The starting design is an antibody Fv modelled against a zinc finger CHCC-type domain-containing protein from Pseudomonadota, with both its heavy and light chains touching the target.

Target sequence: MAETHIPYYQNTDGHSVIEIPVKKFKCIGANPPHDHPHIYLDMGKNNSIVCPYCSTLYKYNSTLSEFETIPPNCLVEN

Starting design: VH: EVQLVESGGGLVQPKGSLKLSCAASGFTFSSYPMNWVRQAPGKGLEWVARILGVLGSYVTYYADSVKDRFTISRDDSQSMLYLQMNNLKTEDTAMYYCVRMFFDYWGQGTSVTVSS VL: DIQMTQSPASLSASVGETVTITCRASGNIHDDLAWFQQKQGKSPQLLVYNANTLMDGVPSRFSGSGSGTQYSLKINSLQPEDFGSYYCQHVDATSFTFGGGTKLEIK

Predicted starting complex, target first:
């Protein structure tokens, strides 16, 4: 089983929904310095999850490449 | 300056009900998820309930120990957070704290005693 | 559900000493860990979040560390105002779990 880096997502623009290609990730809220504490989120068997800090709704979309989001540019570069 | 002020605590008999209030000021209340956290005398901290802000459509979460007995609610026009506590048990005896979002600001607490 | 085991339950130390408090999670918590200080008769205050990020105004003698399932709060050169209780906390999407607490007393 391969170990993988967990992607981080941001919602600085305040989108009601962000579609992402993974089920396991971290949410940071807005980009620093306005971020909330980073939180690991796991959709499990579901296809969506709400961040308990910033209320962003993340939806799983298996058709996206590993760097894509809808709306675009919600992946945090580390 | 952020302030959170709890009220409504007191002495209540088992199976009774009590409604706690928290008055918030110094921030845009409707934008912040809010929590209740409790602490039994001489014991540790226990998270009780959370309610999301307007962006999260006010979705609520509860600890298993209080689910179906307690209801968290808010009135954003008055900047008030509430906790309706029903079917109270002696193990609900605690100091109850109003707590903002990621636990960055805490009120001073209101005391609830459930005793025969 | 992730369980948090905090140790020691109590600790006596003198001003100027260095102490370490630990928190063990029952599974990987991905650095989603906070530390709180509660002085006698007062509300808790957030000290550290994201395992090692200090809140503004927290003295640099406090530090958080750890990863995976084991985390620590270290207090260098204890001051009189540092005595009280300390709690770790894990947060996930639906639950918010505190450790059992550590009471730090003056020797």
């Amino acid at each position: 089983m391969a170990e993988t880096h967990i992607p981080y997502y941001q919602n600085t623009d305040g989108h009601s929904v962000i579609e992402i290609p993974v089920k396991k990730f971290k949410c940071i809220g807005a980009n620093p310095p306005h971020d909330h504490p980073h939180i690991y989120l796991d959709m499990g068997k579901n296809n969506s999850i709400v961040c308990p800090y910033c209320s962003t709704l993340y939806k799983y979309n298996s058709t996206l490449s590993e760097f894509e989001t809808i709306p675009p540019n919600c992946l945090v570069e580390n | 300056e952020v302030q959170l002020v709890e009220s409504g605590g007191g002495l209540v008999q088992p199976k009774g009900s009590l409604k706690l209030s928290c008055a918030a000021s110094g921030f845009t209340f409707s934008s912040y998820p809010m929590n209740w956290v409790r602490q039994a005398p001489g014991k540790g901290l226990e998270w009780v309930a959370r309610i999301l802000g307007v962006l999260g459509s006010y979705v609520t979460y509860y600890a298993d120990s209080v689910k179906d007995r307690f209801t968290i609610s808010r009135d954003d026009s008055q900047s008030m957070l509430y906790l309706q506590m029903n079917n109270l048990k002696t193990e609900d005896t605690a100091m109850y704290y109003c707590v903002r979002m990621f636990f960055d600001y805490w009120g001073q607490g209101t005391s609830v005693t459930v005793s025969s | 559900d992730i369980q948090m085991t905090q140790s020691p339950a109590s600790l006596s130390a003198s001003v100027g000493e260095t102490v370490t408090i630990t928190c063990r999670a029952s599974g990987n918590i991905h650095d989603d860990l906070a530390w709180f200080q509660q002085k006698q008769g007062k509300s808790p205050q957030l000290l550290v979040y994201n395992a090692n990020t200090l809140m503004d105004g927290v003295p640099s003698r406090f530090s958080g560390s750890g990863s995976g399932t084991q985390y620590s709060l270290k207090i260098n050169s204890l001051q009189p105002e540092d005595f009280g209780s300390y709690y770790c906390q894990h947060v996930d999407a639906t639950s918010f779990t505190f450790g059992g607490g550590t009471k730090l007393e003056i020797k």

All structures and binding outcomes here come from computed predictions of the interface, not from measurement. Numbering is sequential along each chain rather than by an antibody scheme. Binder residues are marked heavy or light, and all others belong to the target.

The light chain lies against the target's strands. Light His30 and light Asp32 engage Lys26 and Tyr40, light Val91 rests on Ile39 and Tyr53, and light Ala93 meets Ile49. Along a target loop, light Tyr49 and light Asn50 cover Pro37, and the asparagine hydrogen-bonds to the His38 backbone. From CDR-H3, heavy Met101 and heavy Phe102 share a patch formed by His36, Pro37 and Tyr53, while heavy Arg50, heavy Leu52 and light Phe96 gather around Pro52.

Trial 1 builds heavy G56D and light A93P into the starting design, and the variant is predicted to be a much weaker binder. Beforehand, heavy Gly56 only grazes Ser55, and light Ala93 sits against Ile49. The variant cannot be placed reliably on the target, so there are no new contacts to read. Losing a glycine and gaining a proline both restrict the backbone, so either CDR might be distorted.

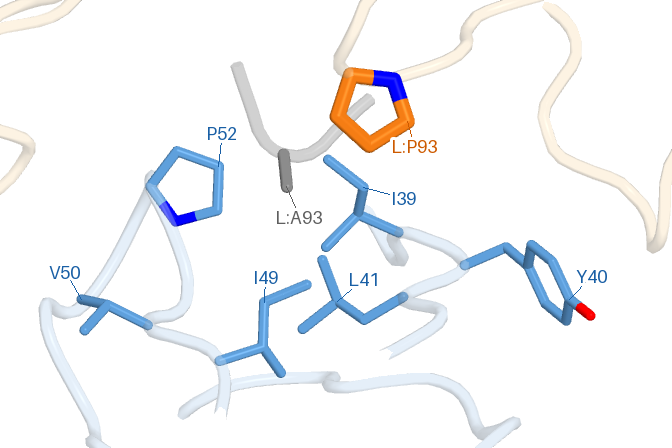
Light A93P near target Leu41, Ile49 and Val50, with the old side chain in gray, the new one in orange and target residues in blue. These views use one predicted model apiece and draw its polar contacts as dashes; only those that persist from model to model count as bonds in the text.

Trial 2 is heavy F102Y with light D32T, and the predicted call is better. Heavy Tyr102 keeps the phenylalanine's contacts with Pro37 and Tyr53 and adds His36. Light Thr32 gives up the salt bridge to Lys26 and the packing against Tyr40, but still touches Ile39 and hydrogen-bonds to the Tyr40 backbone. Fuller coverage of the ring-rich patch may outweigh the lost charge pair, though neither replacement is tested alone. Both carry forward into the running best.

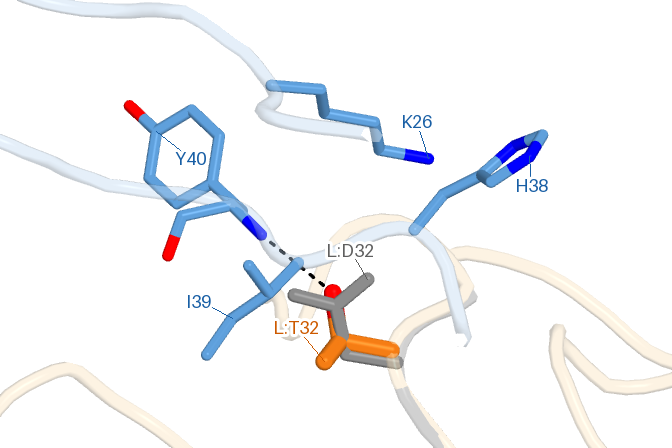
Light D32T beside target Lys26, His38, Ile39 and Tyr40.

With light A93M and light F96R in place for trial 3, the design is expected to bind far worse. The original CDR-L3 residues lie against Ile49 and Pro52 respectively, and the variant has no trustworthy binding position. Methionine may crowd a spot that fits a methyl group, and arginine would bring charge to a nonpolar contact.

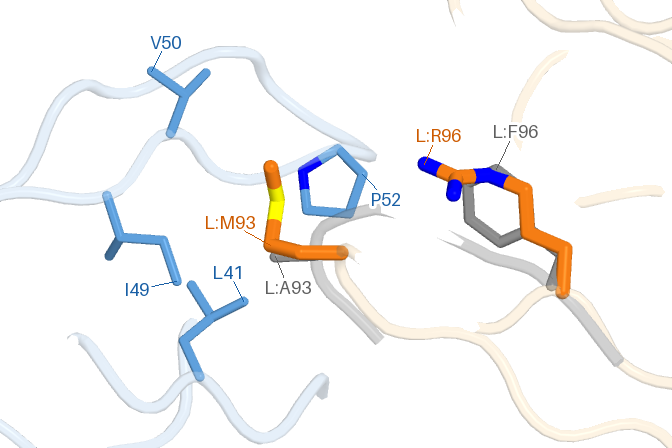
Light A93M and light F96R with target Leu41, Ile49, Val50 and Pro52.

Trial 4 makes heavy L52V and light H30G on the running best, giving a much weaker predicted binder. Heavy Leu52 only brushes Val50, Pro52 and Ser55 at this stage. Light His30 does more, lying against Ile6 and Tyr40, hydrogen-bonding to Glu3 and bonding through its backbone to Lys26. Glycine removes the ring entirely, a plausible cost, but the variant's placement is too uncertain to show what is lost.

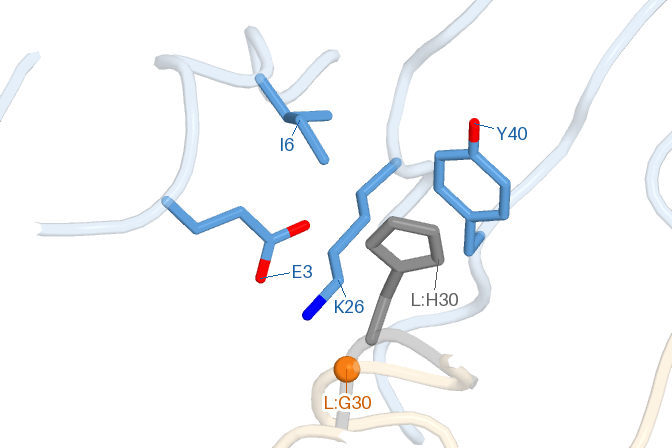
Light H30G, overlaid on the earlier design's pose, with target Glu3, Ile6, Lys26 and Tyr40.

For trial 5, heavy G56L with light F96Y, the computed verdict is worse. Heavy Leu56 packs against Val50 and Ser55, where glycine hardly reached the target, while light Tyr96 retains only a trace of the phenylalanine's contact with Pro52. The leucine's new packing may come with loop strain, or the added hydroxyl may fit poorly near the proline.

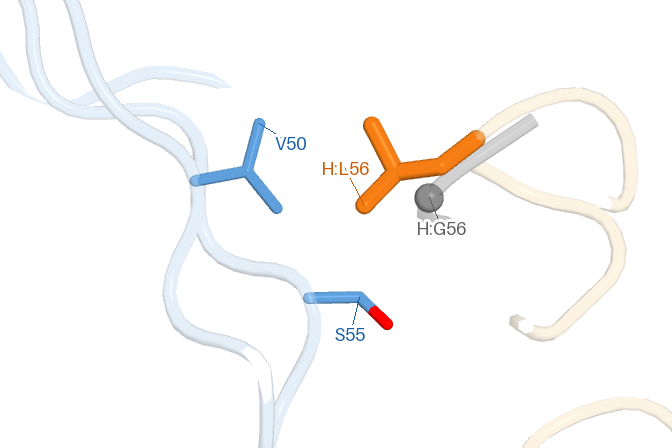
Heavy G56L next to target Val50 and Ser55.

With heavy R50K and light Y49R in trial 6, the design is predicted to bind less well. Heavy Lys50 preserves the arginine's packing on Pro52 and the hydrogen bond to its backbone. Light Arg49, in the framework, stays on Pro37 and adds a salt bridge to Asp35 and a hydrogen bond to that residue's backbone. However, heavy Met101 loses His36 and light Phe96 loses Pro52, suggesting that the new polar contacts come at the expense of the fit elsewhere.

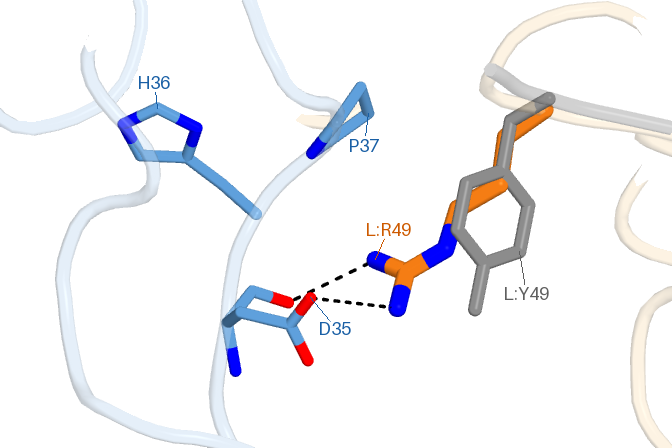
Light Y49R alongside target Asp35, His36 and Pro37.

Trial 7 puts light T32L and light A93K into the running best, and the modelled result is a far weaker binder. No dependable complex emerges. Leucine lacks the hydroxyl with which light Thr32 can bond to the Tyr40 backbone, and lysine puts a long, charged chain where light Ala93 meets Ile49. Either could disturb the fit against the strands.

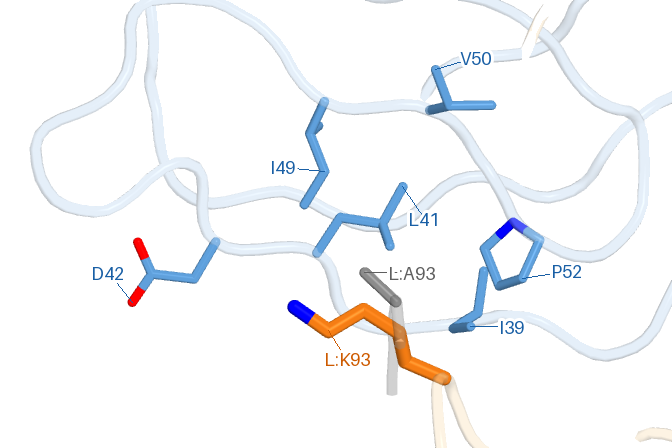
Light A93K among target Ile39, Leu41, Asp42 and Ile49.

Trial 8 pairs heavy L52F with light A93M, and the prediction is far worse. Heavy Phe52 turns glancing contacts into packing on Val50 and Pro52, and light Met93 still reaches Ile49. Heavy Ser31 and heavy Leu55 pick up Ser55, and heavy Pro33 picks up Pro52. Meanwhile, heavy Arg50 lets go of Pro52 and heavy Met101 of His36. The larger side chains seem to shift how the Fv sits, so the added contacts need not mean a better fit.

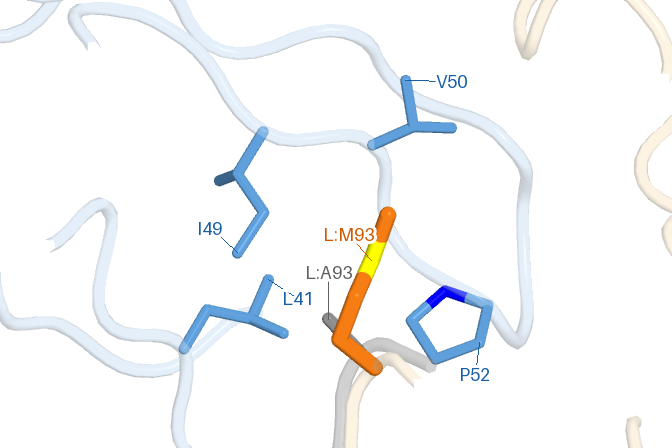
Light A93M facing target Leu41, Ile49, Val50 and Pro52.

Carrying heavy M101Y and light D92I, the trial 9 design is expected to bind worse. Heavy Tyr101 keeps His36 and Tyr53 but drops the methionine's contact with Cys54. Light Asp92 skims Ile39 and Pro52, whereas the isoleucine makes no consistent contact, and neighbouring light Ala93 comes off Ile49. That may reflect a disturbed CDR-L3, though the rigid ring in CDR-H3 could also contribute.

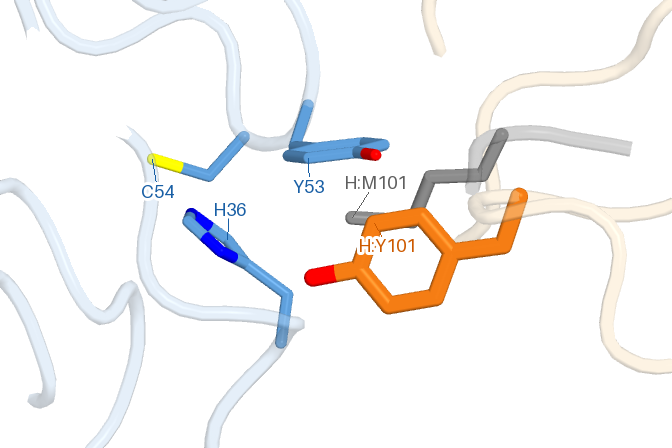
Heavy M101Y with target His36, Tyr53 and Cys54.

Trial 10 adds heavy G56L and light D92F to the running best and yields a much weaker predicted binder. Both original residues are marginal contacts, heavy Gly56 near Ser55 and light Asp92 near Ile39 and Pro52. The variant has no reliable placement, so contacts cannot explain the drop.

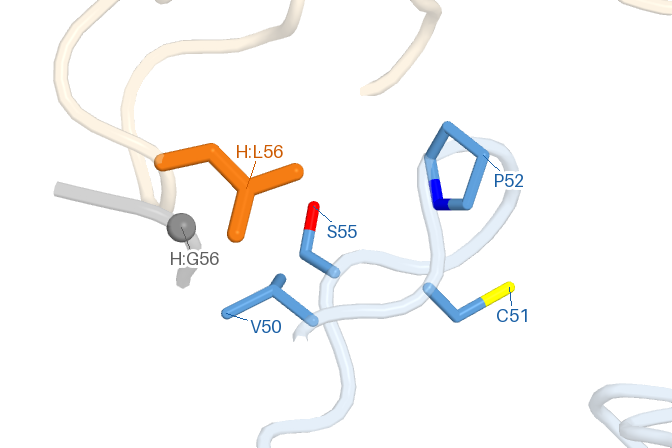
Heavy G56L near target Val50, Cys51, Pro52 and Ser55.

For trial 11, heavy R50D with heavy L55N, the computed call is no real difference. Heavy Asp50 loses the arginine's packing and hydrogen bond at Pro52, heavy Asn55 grazes Ser55 just as leucine does, and heavy Met101 slips off Cys54. Getting through a charge reversal this easily suggests that the arginine matters less than its contacts imply. The running best stays as it is.

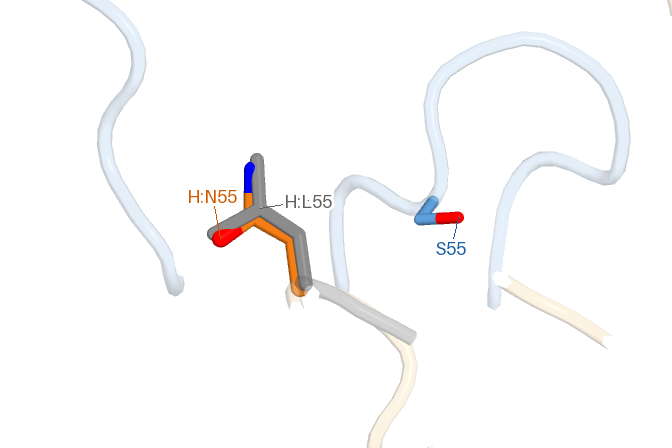
Heavy L55N beside target Ser55.

With heavy R50A and heavy Y102W in trial 12, the design is predicted to bind about the same. Heavy Ala50 no longer holds Pro52, while heavy Trp102 covers His36, Pro37 and Tyr53 as tyrosine does. Elsewhere, heavy Leu55 settles onto Ser55 and light His30 loses its bond to Glu3. The arginine again looks dispensable, and the patch appears to accept a larger ring. Neither replacement is kept.

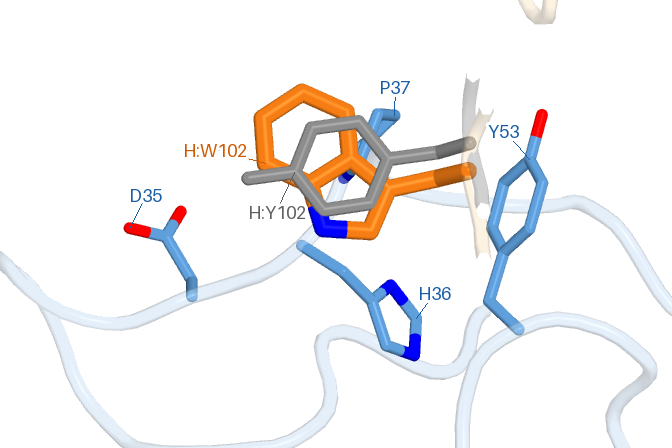
Heavy Y102W with target Asp35, His36, Pro37 and Tyr53.

Trial 13 builds heavy S31D and heavy G53N into the running best, and the variant is the stronger predicted binder. Where glycine scarcely reaches Ser55, heavy Asn53 hydrogen-bonds to it, and heavy Leu55 now packs there too. An amide is a natural partner for serine, so this is the likelier explanation. Heavy position 31 has no stable target contact before or after, but an effect of its new charge cannot be excluded. Both replacements carry forward.

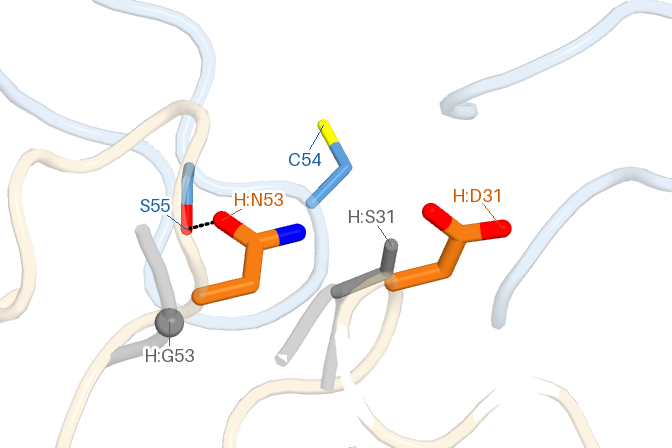
Heavy G53N and heavy S31D, shown with target Cys54 and Ser55.

Trial 14 combines heavy G56A with light Y49W, and the predicted verdict is far worse. Heavy Ala56 gains packing on Ser55 as heavy Leu55 loses it, and light Trp49 adds His36 to the existing Pro37 contact. These modest changes do not explain so large a drop. CDR-H2 may need its glycine, or the indole may be too bulky.

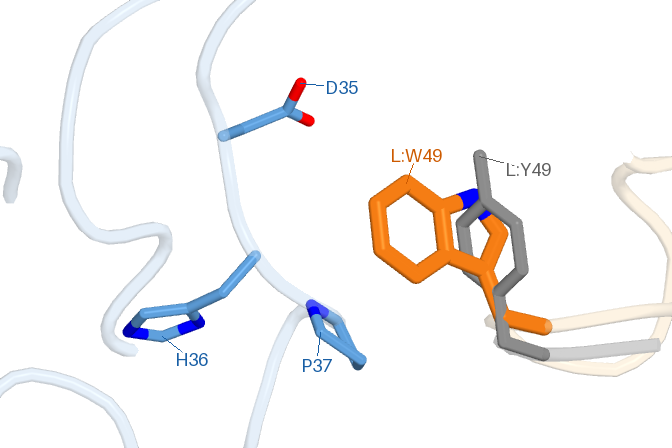
Light Y49W next to target Asp35, His36 and Pro37.

With light H30D and light N50L in place for trial 15, binding is expected to be much weaker. In the running best, light His30 rests on Tyr40 and bonds through its backbone to Lys26, while light Asn50 touches Pro37 and His38 and bonds to the His38 backbone. The variant's position is uncertain, but aspartate offers no ring for Tyr40, and a leucine side chain cannot hydrogen-bond. Either loss could matter.

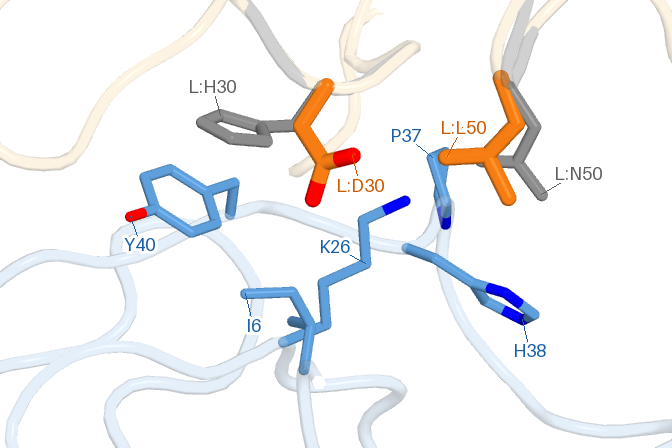
Light H30D and light N50L, overlaid on the earlier design's pose, with target Lys26, Pro37, His38 and Tyr40.

Trial 16 makes heavy L55M and heavy Y102R on the running best, and predicted binding is neither clearly stronger nor weaker. Heavy Met55 matches the leucine's contacts with Ser16 and Ser55. Heavy Arg102 keeps His36 but trades Pro37 and Tyr53 for a hydrogen bond to the Asp35 backbone, while heavy Met101 leaves His36 and Cys54 and gains Pro52. The exchanges may roughly cancel, and neither replacement is kept.

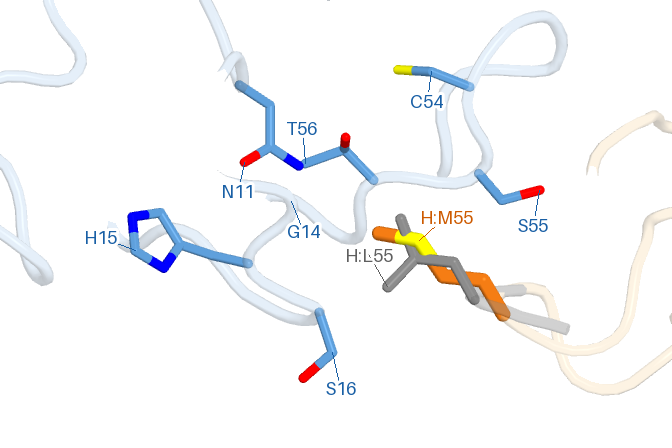
Heavy L55M among target Asn11, His15, Ser16 and Ser55.

Trial 17 is light Y49V with light F96V, and the computed call is better. Light Val49 keeps the Pro37 contact with a much smaller side chain, light Val96 no longer holds Pro52, and heavy Met101 loses Cys54. The contacts alone do not account for the gain. Removing bulk may let the two surfaces settle together more comfortably, which would fit the poorer results of pairs that put other large residues at these positions. Both replacements are kept.

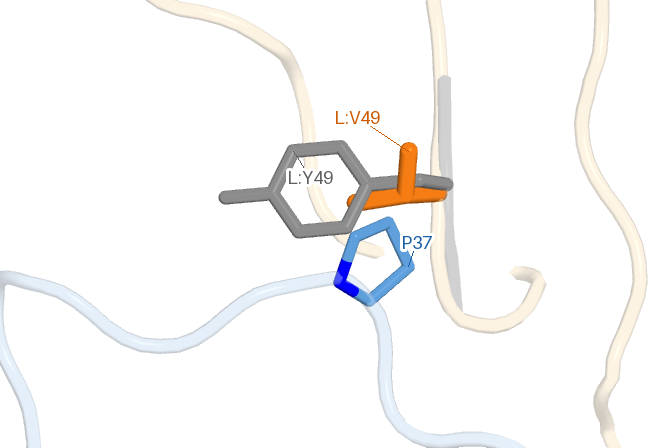
Light Y49V beside target Pro37.

The trial 17 design is the best overall, carrying heavy S31D, G53N and F102Y together with light D32T, Y49V and F96V. It is predicted to bind far better than the starting design, and its interface is modelled with confidence.

Final design: VH: EVQLVESGGGLVQPKGSLKLSCAASGFTFSDYPMNWVRQAPGKGLEWVARILNVLGSYVTYYADSVKDRFTISRDDSQSMLYLQMNNLKTEDTAMYYCVRMYFDYWGQGTSVTVSS VL: DIQMTQSPASLSASVGETVTITCRASGNIHDTLAWFQQKQGKSPQLLVVNANTLMDGVPSRFSGSGSGTQYSLKINSLQPEDFGSYYCQHVDATSVTFGGGTKLEIK

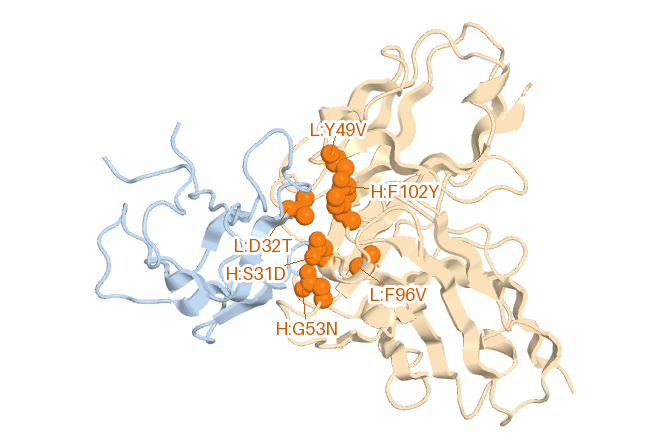
The whole final complex, with the target in pale blue, the binder in pale orange and side chains that differ from the start as orange spheres.

Since every trial changes a pair of residues, preferences at single positions are inferences. On the target's His36, Pro37 and Tyr53 patch, the predictions favor flexible, nonpolar heavy Met101 beside heavy Tyr102, where tryptophan and arginine also appear tolerated. At Ser55 they favor a hydrogen-bonding partner such as heavy Asn53, supported by leucine or methionine at heavy 55. Along His38 to Tyr40, they favor the ring of light His30 and small polar residues that bond to the target backbone, light Thr32 and light Asn50. Compact nonpolar side chains complete the surface, with light Val49 on Pro37, light Val91 on Ile39 and Tyr53, and light Ala93 on Ile49.

The predictions also favor keeping heavy Gly56, heavy Leu52 and light Asp92, while the heavy Arg50 side chain and the ring at light 96 seem expendable. They argue against proline or long side chains at light 93, large residues at light 49 and light 96, removing the light His30 ring, and swapping the polar backbone partners for leucine. Salt bridges show no clear benefit here, and the modelled target appears to prefer an uncrowded fit with well-placed neutral hydrogen bonds.